A glutamate on an exposed helix, with a leucine and a methionine close by, marked this site on the cyclodeaminase/cyclohydrolase domain-containing protein from Syntrophobacteraceae. The binder was a 117-residue nanobody, numbered here sequentially along its chain rather than by an antibody scheme.

Target sequence: MQTDDAFLDALRKPRPDPGGGSAAAHGALMALCLLEKVVVLEKNRTHAARDKRGWWDGTLEELRRLEDDLKGLRTEDVAAYRRLASALKAENPDQGRDDAAEAALRVPLAIMETAAEALRTAAAVGRRCAIHLRADVAVAVEFLGSAVQAAYWIARANALLVQNPERQTRLVHIVRQGRDAGARRWRAVRRELEKDGEARRR

Starting nanobody: QVQLVESGGGLVQAGGSLRLSCAASGISLATYIMAWYRQDPGKQRALVARIESFDFTTYDDSVKGRFTISRDNAKNTVHLQMNSLKPEDTAVYYCNAERRGSREDYWGQGTQVTVSS

Here is the predicted structure of the unmutated complex.
């Protein structure tokens, strides 16, 4: 509660950072925490099958790695913005500005990729977890998909700051491809959760 | 334990080609920023090529159009296709894996590339 309140306080202040990229990472972090909770609950219920316990242990380790990655990205979003802001103020507008804008977009792009990878893990958890845990998995899936879309807007904004037209076109294409790939995975995982839930209710 | 093992180096004549490979164990390359660096004796390692999120690639200007970085996540490998090699490309080439959102990274032992005139 206290740590979450501190980030929310920082986010609402009338300052340029933390901003939308950090917020997207934070939403993805909440999803990862929900998935870790589901995984730990399943580990505690699985007492006889060593291969099943091993899978849950490996999955928990993976989720914690993604969580650590997103914590770092949430912080790096602020640092990258500050470096971009400094480059935009420079008197000599050169490749340095385009380089800084390109560097800044890499952070939200990594947030998008990390959230998209976590969607794959969420699907695997949803296929294996008890039906009464599926709602928390579904909530995590919605936060992860939303984080992809939210981070896309920040990555796009940074790509559009690139003045060289050929560079800008290439970067906008990469960012849009990432958004589309993440959106496809989000839809597929959502669909899978709905289908599996109906099949197992009987 | 994390290991990065380079292969594919050697001696080649100017204008020739080599394909470097980096095999990883102990990590999944899909979640890392992968790069190739090269080092001349007595100098610092310099970035040659990087591949990161959604296969976004970055190249040093001296190798653009001649070198191509790629990865195969199923085989957990990264490659550097080096075409139109020049004597100034002679160096030890190192594979690097950097964790997203941190400064933590891993290095291979390096593979020698020697381009004769």
């Amino acid at each position: 509660m206290q740590t979450d309140d501190a980030f929310l306080d920082a986010l609402r202040k009338p300052r340029p950072d933390p901003g939308g990229g950090s917020a997207a990472a934070h939403g993805a972090l909440m999803a990862l925490c929900l998935l870790e909770k589901v995984v730990v609950l399943e580990k505690n219920r699985t007492h006889a099958a060593r291969d099943k316990r091993g899978w849950w242990d490996g999955t928990l380790e993976e989720l914690r790695r993604l969580e650590d990655d997103l914590k770092g990205l949430r912080t790096e979003d602020v640092a990258a913005y500050r470096r971009l802001a400094s480059a935009l103020k420079a008197e000599n507008p050169d490749q340095g500005r385009d380089d800084a804008a390109e560097a800044a977009l890499r952070v939200p792009l990594a947030i998008m990729e990390t959230a998209a990878e976590a969607l794959r893990t969420a699907a695997a958890v949803g296929r294996r977890c008890a039906i009464h845990l599926r709602a928390d998995v579904a909530v995590a899936v919605e936060f992860l998909g939303s984080a992809v879309q939210a981070a896309y807007w920040i990555a796009r904004a940074n790509a559009l700051l690139v003045q060289n037209p050929e560079r800008q076109t290439r970067l906008v294409h990469i960012v849009r491809q990432g958004r589309d790939a993440g959106a496809r995975r989000w839809r597929a995982v959502r669909r899978e959760l709905e289908k599996d839930g109906e099949a197992r209710r009987r | 334990q994390v290991q990065l093992v380079e292969s594919g180096g050697g001696l080649v004549q100017a204008g020739g080609s080599l394909r470097l490979s980096c095999a990883a164990s102990g990590i999944s390359l899909a979640t890392y920023i992968m790069a190739w660096y090269r080092q001349d004796p007595g100098k610092q390692r310099a970035l040659v090529a990087r591949i990161e999120s959604f296969d976004f690639t970055t190249y040093d200007d001296s190798v653009k159009g001649r070198f191509t970085i790629s990865r195969d996540n199923a085989k957990n490998t990264v490659h550097l296709q080096m075409n139109s090699l020049k004597p100034e490309d002679t160096a030890v080439y190192y594979c690097n894996a950097e964790r997203r959102g941190s400064r933590e990274d891993y290095w291979g032992q390096g593979t020698q590339v020697t381009v004769s005139s």

That glutamate, the target's E113, initially accepted hydrogen bonds from the binder's S53 and the backbone of F54, and formed salt bridges with the binder's R71 and R100. Every structure and change in binding described here was computed, not measured.

## Design 1: positions 53, 54 and 100

Replacing S with V at position 53, F with I at 54 and R with S at 100 made the predicted interaction much weaker than the starting design's. No reliable pose emerged. All three original residues, two in CDR2 and one in CDR3, had contacted the target's E113, so blame could not be assigned.

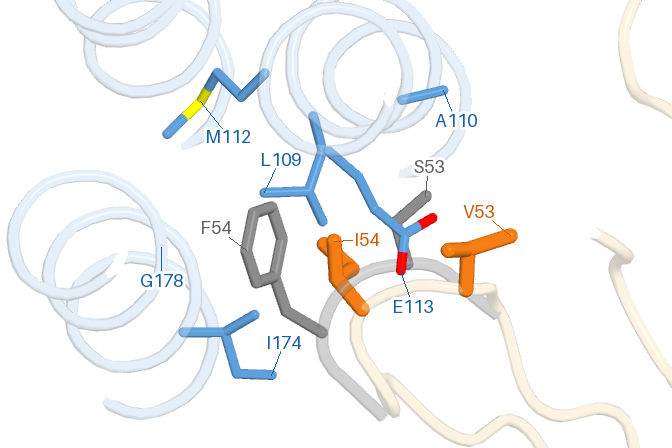
The replacements at 53 and 54, overlaid on the earlier pose, with old side chains gray, new ones orange and target residues, including L109 and E113, blue. Throughout, dashed lines are the polar contacts of just the one model drawn; the discussion ignores those that don't recur across predictions.

## Design 2: position 56

The binder bearing F to L at position 56 was predicted to engage the target more tightly than the starting design. In CDR2, the phenylalanine had rested against the target's E102, R106, L171 and I174. Leucine kept R106 and I174 and reached L109, perhaps fitting that largely hydrophobic patch better than a ring. The binder's R100 also traded its salt bridge with the target's D69 for packing against A110. This became the best design so far.

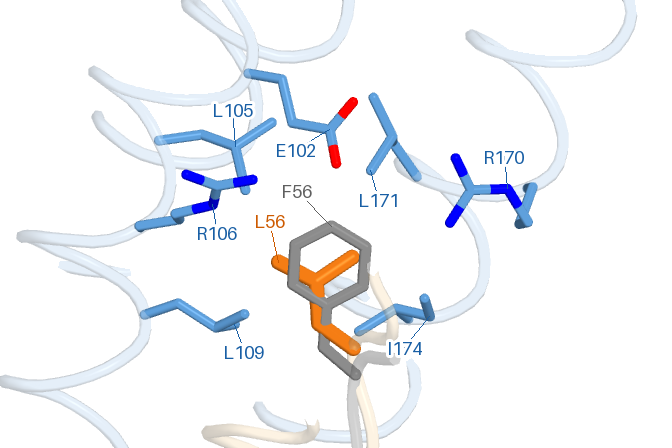
F to L at position 56, near target R106, L109 and I174.

## Design 3: position 57

With T to I at position 57, modelled binding was about the same as for the best design so far. This CDR2 threonine had grazed the target's E102 and R170, and isoleucine grazed only R170. The binder's R100 regained its bridge to the target's D69, but the replacement was not kept.

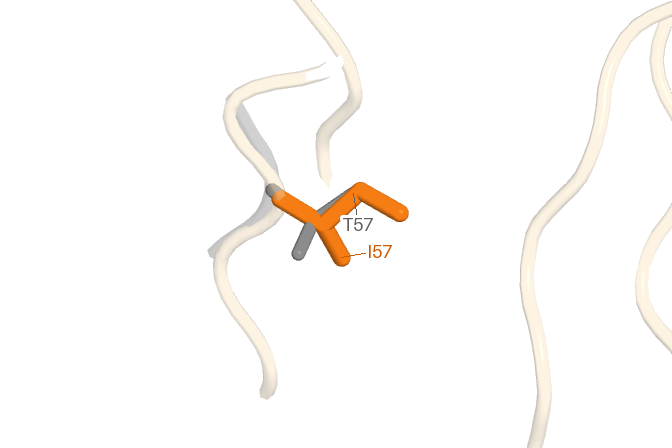
T to I at position 57, with no target residue close enough to draw.

## Design 4: position 54

For F to R at position 54, predicted affinity fell sharply, leaving no dependable pose. The ring had lain against the target's L109, M112, E113 and G178. That mostly nonpolar surface probably suited a charged side chain poorly, even with a glutamate nearby.

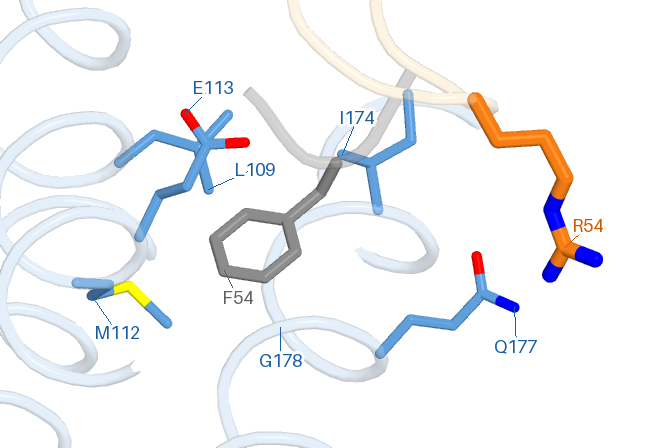
F to R at position 54, overlaid on the earlier pose beside target L109, M112 and E113.

## Design 5: positions 30, 32 and 53

Together, A to T at position 30, Y to F at 32 and S to Y at 53 greatly weakened the computed interaction, and the binder could not be placed confidently. The two CDR1 residues had only brushed the target, whereas S53 had hydrogen-bonded to it, making the bulky tyrosine at 53 the likeliest culprit.

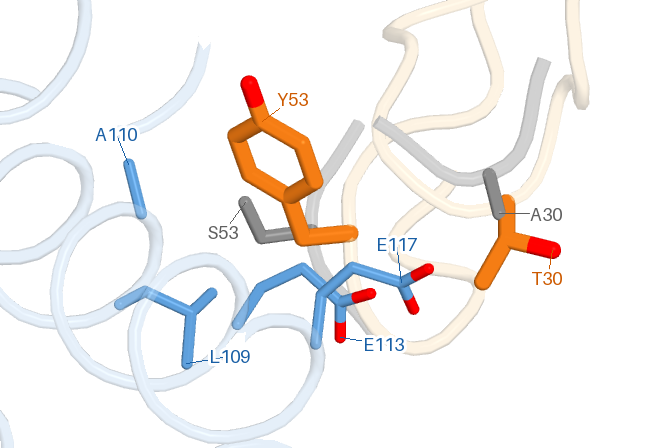
The replacements at 30 and 53, near target L109, E113 and E117.

## Design 6: position 53

The binder bearing S to T at position 53 was predicted to hold far less tightly than the best design so far, with no trustworthy pose. Serine had nestled against the target's L109 and E113 while hydrogen-bonding to the latter. Threonine retains a hydroxyl, so the result suggested too little room for its extra methyl group.

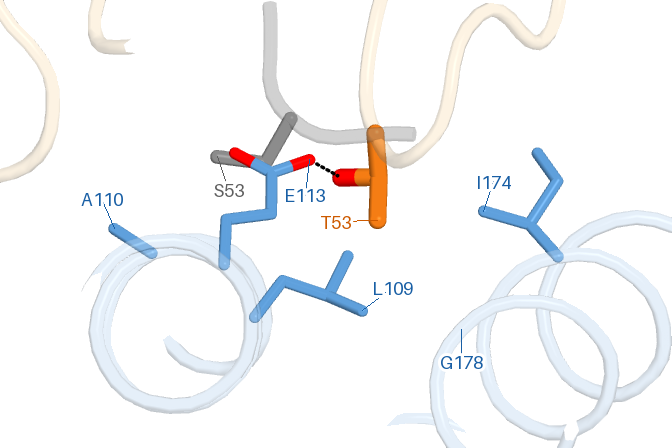
S to T at position 53, near target L109, A110 and E113.

## Design 7: positions 52, 53 and 101

With E to Q at position 52, S to H at 53 and G to K at 101, modelled binding was much looser and the pose uncertain. The binder lost the charge that had paired E52 with the target's R106, along with its small serine and a CDR3 glycine that had skimmed the target. Any of these could have mattered.

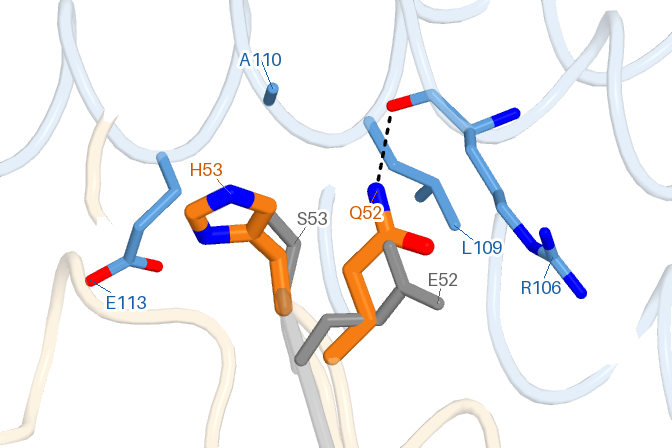
The replacements at 52 and 53, near target R106 and E113.

## Design 8: positions 31, 56 and 101

For T to N at position 31, L to V at 56 and G to H at 101, expected affinity dropped steeply. The binder's T31, in CDR1, had leaned on the target's E117, and L56 on its R106, L109 and I174. Valine may have been too short, but without a credible pose or separate tests, that remained a guess.

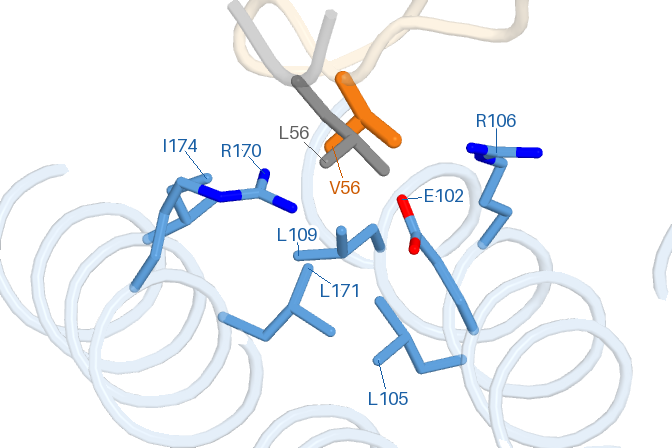
L to V at position 56, near target R106, L109 and I174.

## Design 9: positions 53, 56 and 100

Combining S to V at position 53, L to W at 56 and R to K at 100 made the predicted interaction far weaker, with no settled pose. Two packed CDR2 side chains grew larger. Lysine kept the charge of R100 but may not have reproduced its simultaneous bonds to the target's E113 and T114.

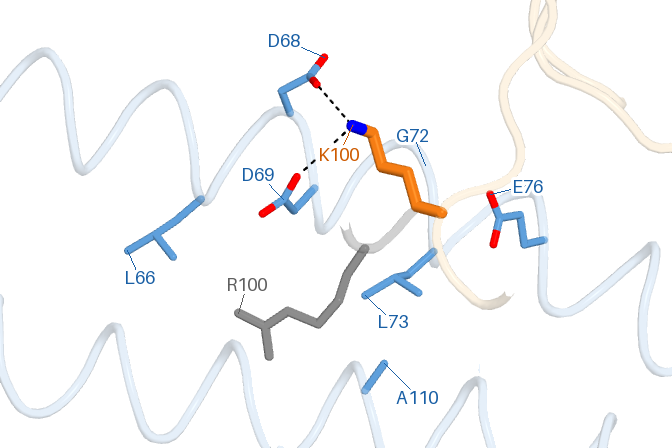
R to K at position 100, near target D69, L73 and A110.

## Design 10: positions 30, 31 and 53

The binder bearing A to L at position 30, T to F at 31 and S to R at 53 was modelled as engaging much less tightly, and its position was unresolved. Three small residues near the target's E113 and E117 had become large ones, so crowding was plausible.

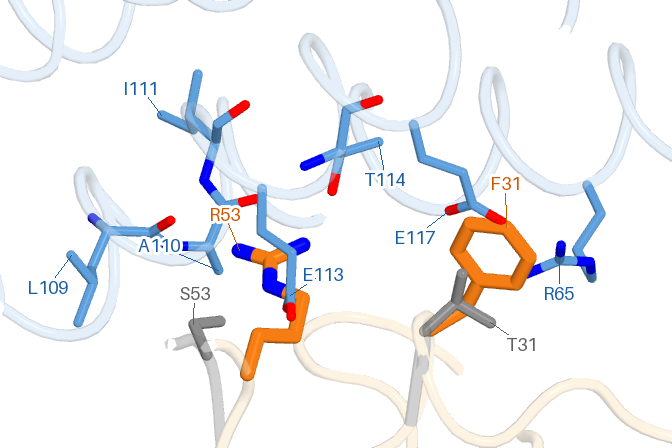
The replacements at 31 and 53, overlaid on the earlier pose near target E113 and E117.

## Design 11: position 31

With T to E at position 31, predicted binding was far looser, and no reliable complex emerged. Threonine had sat against the target's E117, so repulsion between two carboxylates was a reasonable explanation.

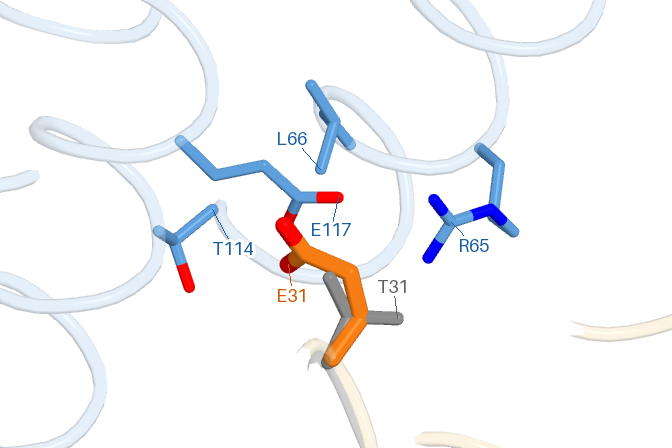
T to E at position 31, overlaid on the earlier pose near target R65 and E117.

## Design 12: positions 32, 53 and 100

For Y to L at position 32, S to Y at 53 and R to P at 100, computed affinity fell heavily, without a convincing pose. Proline could not supply arginine's bonds to the target's E113 and T114, although losing the binder's S53 might have been enough by itself.

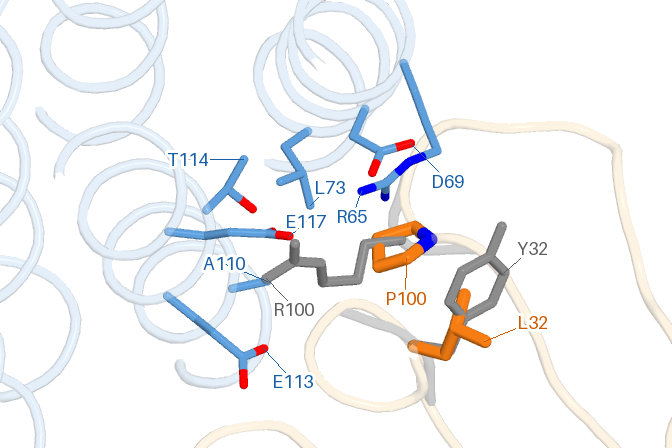
The replacements at 32 and 100, overlaid on the earlier pose near target R65, E113 and T114.

## Design 13: position 31

Relative to the best design so far, T to K at position 31 left the predicted interaction about level, and it was not kept. Packing against the target's E117 gave way to a salt bridge with its E62. Meanwhile, the binder's R71 lost its bridge to the target's E113, and the binder's R99 lost a backbone hydrogen bond to the target's R65 while gaining contact with D69. Gains and losses may have cancelled.

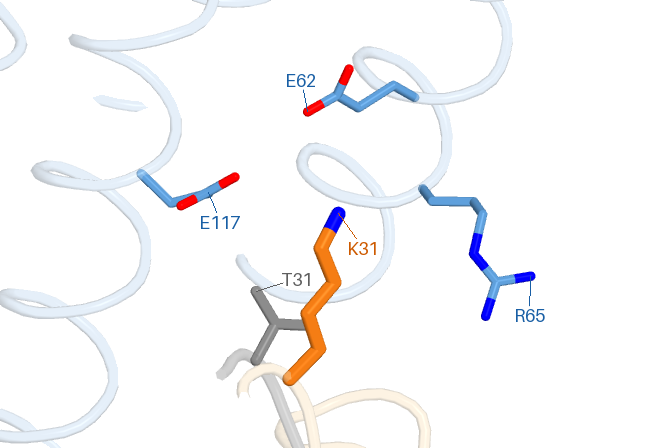
T to K at position 31, near target E62, R65 and E117.

## Design 14: positions 29, 57 and 98

The binder bearing L to V at position 29, T to I at 57 and E to Q at 98 was predicted to engage more tightly, and became the best design so far. Positions 29 (CDR1) and 98 (CDR3) made no lasting target contact before or after, and I57 only grazed the target's R170.

Elsewhere, the binder's R100 recovered its salt bridge with the target's D69 and left A110, while the binder's T58 and R71 lost their bonds to the target. These contacts did not clearly explain the gain. Altered loop shape, or one less negative charge near an acidic surface, may have helped, but no single replacement could be credited.

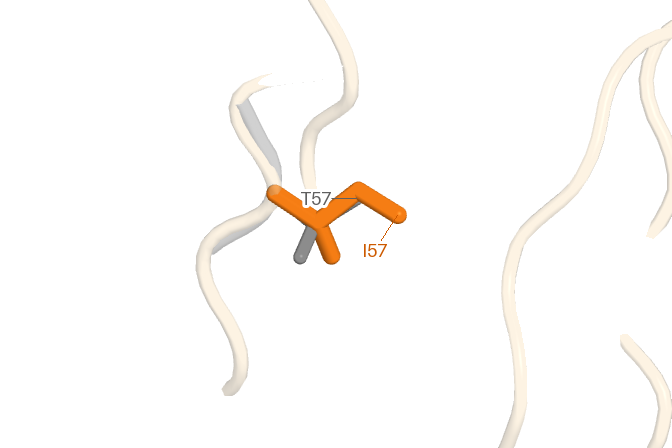
T to I at position 57, with no target residue within drawing range.

## Design 15: positions 99, 100 and 101

With R to L at position 99, R to K at 100 and G to L at 101, modelled binding was much looser than for the new best, and the pose was doubtful. Between them, the two CDR3 arginines had bridged to the target's D68, D69, E113 and E117. A greasier, less positive loop probably matched those acids poorly.

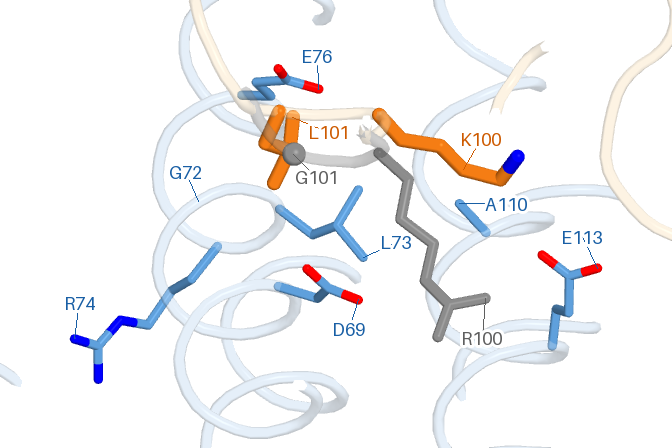
The replacements at 100 and 101, overlaid on the earlier pose near target D69, E76 and E113.

## Design 16: position 53

For S to V at position 53 alone, predicted affinity plunged and no secure pose remained. Valine branches like threonine and also lacks the hydroxyl that had bonded to the target's E113, again suggesting a tight, polar spot.

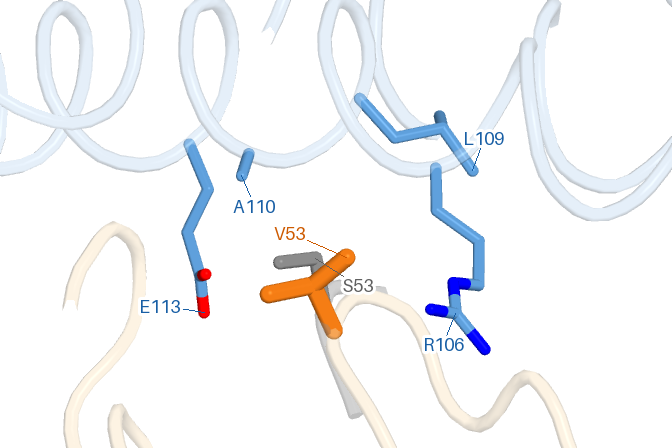
S to V at position 53, near target L109 and E113.

## Design 17: position 33

Changing I to S at position 33 made the computed interaction far weaker. This CDR1 isoleucine had only brushed the target's R106, and serine made no consistent contact. The binder's L56 and T58 even gained contacts with R106, so the interface did not explain the loss. Isoleucine may have supported the neighbouring loops.

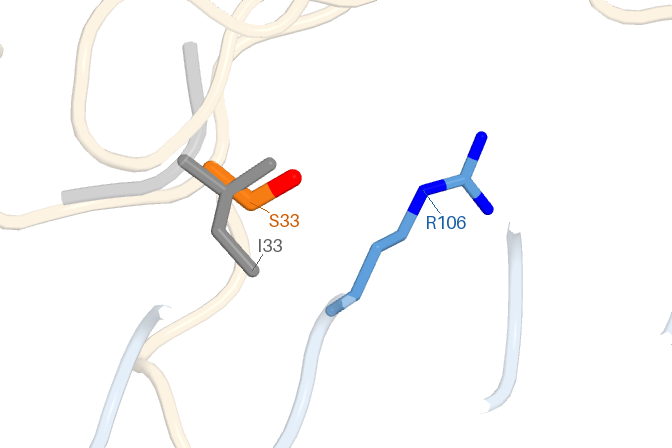
I to S at position 33, near target R106.

## Design 18: position 99

The binder bearing R to S at position 99 was expected to hold about as tightly as the best design so far, and was not kept. Arginine's bonds to the target's R65, D68 and D69 dwindled to a slight touch on D69. Possibly in compensation, the binder's R103 bridged to the target's D68, and the backbone of the binder's F54 hydrogen-bonded to the target's E113.

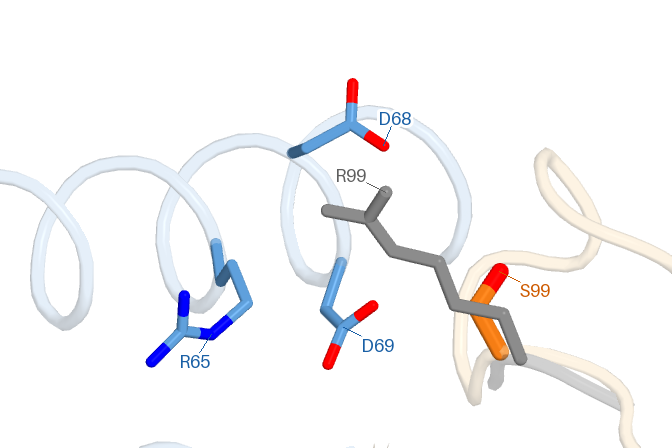
R to S at position 99, near target R65, D68 and D69.

## What the predictions favored

Design 14 was the best overall, with predicted binding far stronger than at the start. It carried F to L at position 56, plus L to V at 29, T to I at 57 and E to Q at 98.

Final nanobody: QVQLVESGGGLVQAGGSLRLSCAASGISVATYIMAWYRQDPGKQRALVARIESFDLITYDDSVKGRFTISRDNAKNTVHLQMNSLKPEDTAVYYCNAQRRGSREDYWGQGTQVTVSS

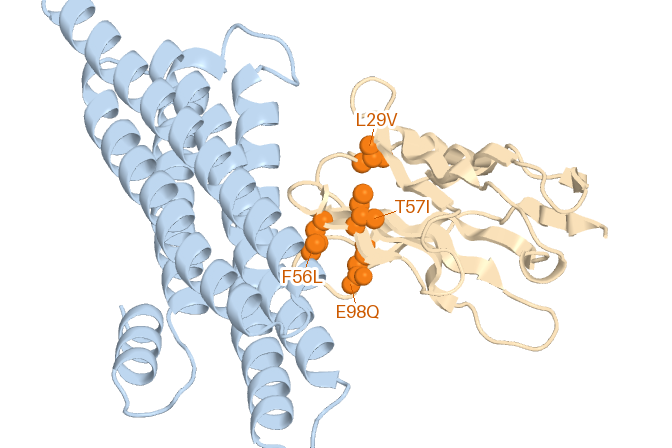
The final complex, with the target pale blue, the binder pale orange and side chains that differ from the start as orange spheres.

The predictions favored a close-fitting CDR2 over the target's L109, M112 and E113: a small, hydrogen-bonding serine at binder position 53, phenylalanine at 54 and leucine rather than phenylalanine at 56. Complementary charges flanked this core, with the binder's E52 facing the target's R106 and the binder's R100 reaching the target's D69, E113 and E117, although neither was replaced alone. The binder's R99 appeared dispensable despite its salt bridges, whereas I33 mattered despite scarcely meeting the target. The changes to avoid, according to the predictions, were branching and probably any added bulk at 53, arginine at 54, an acid at 31 and serine at 33.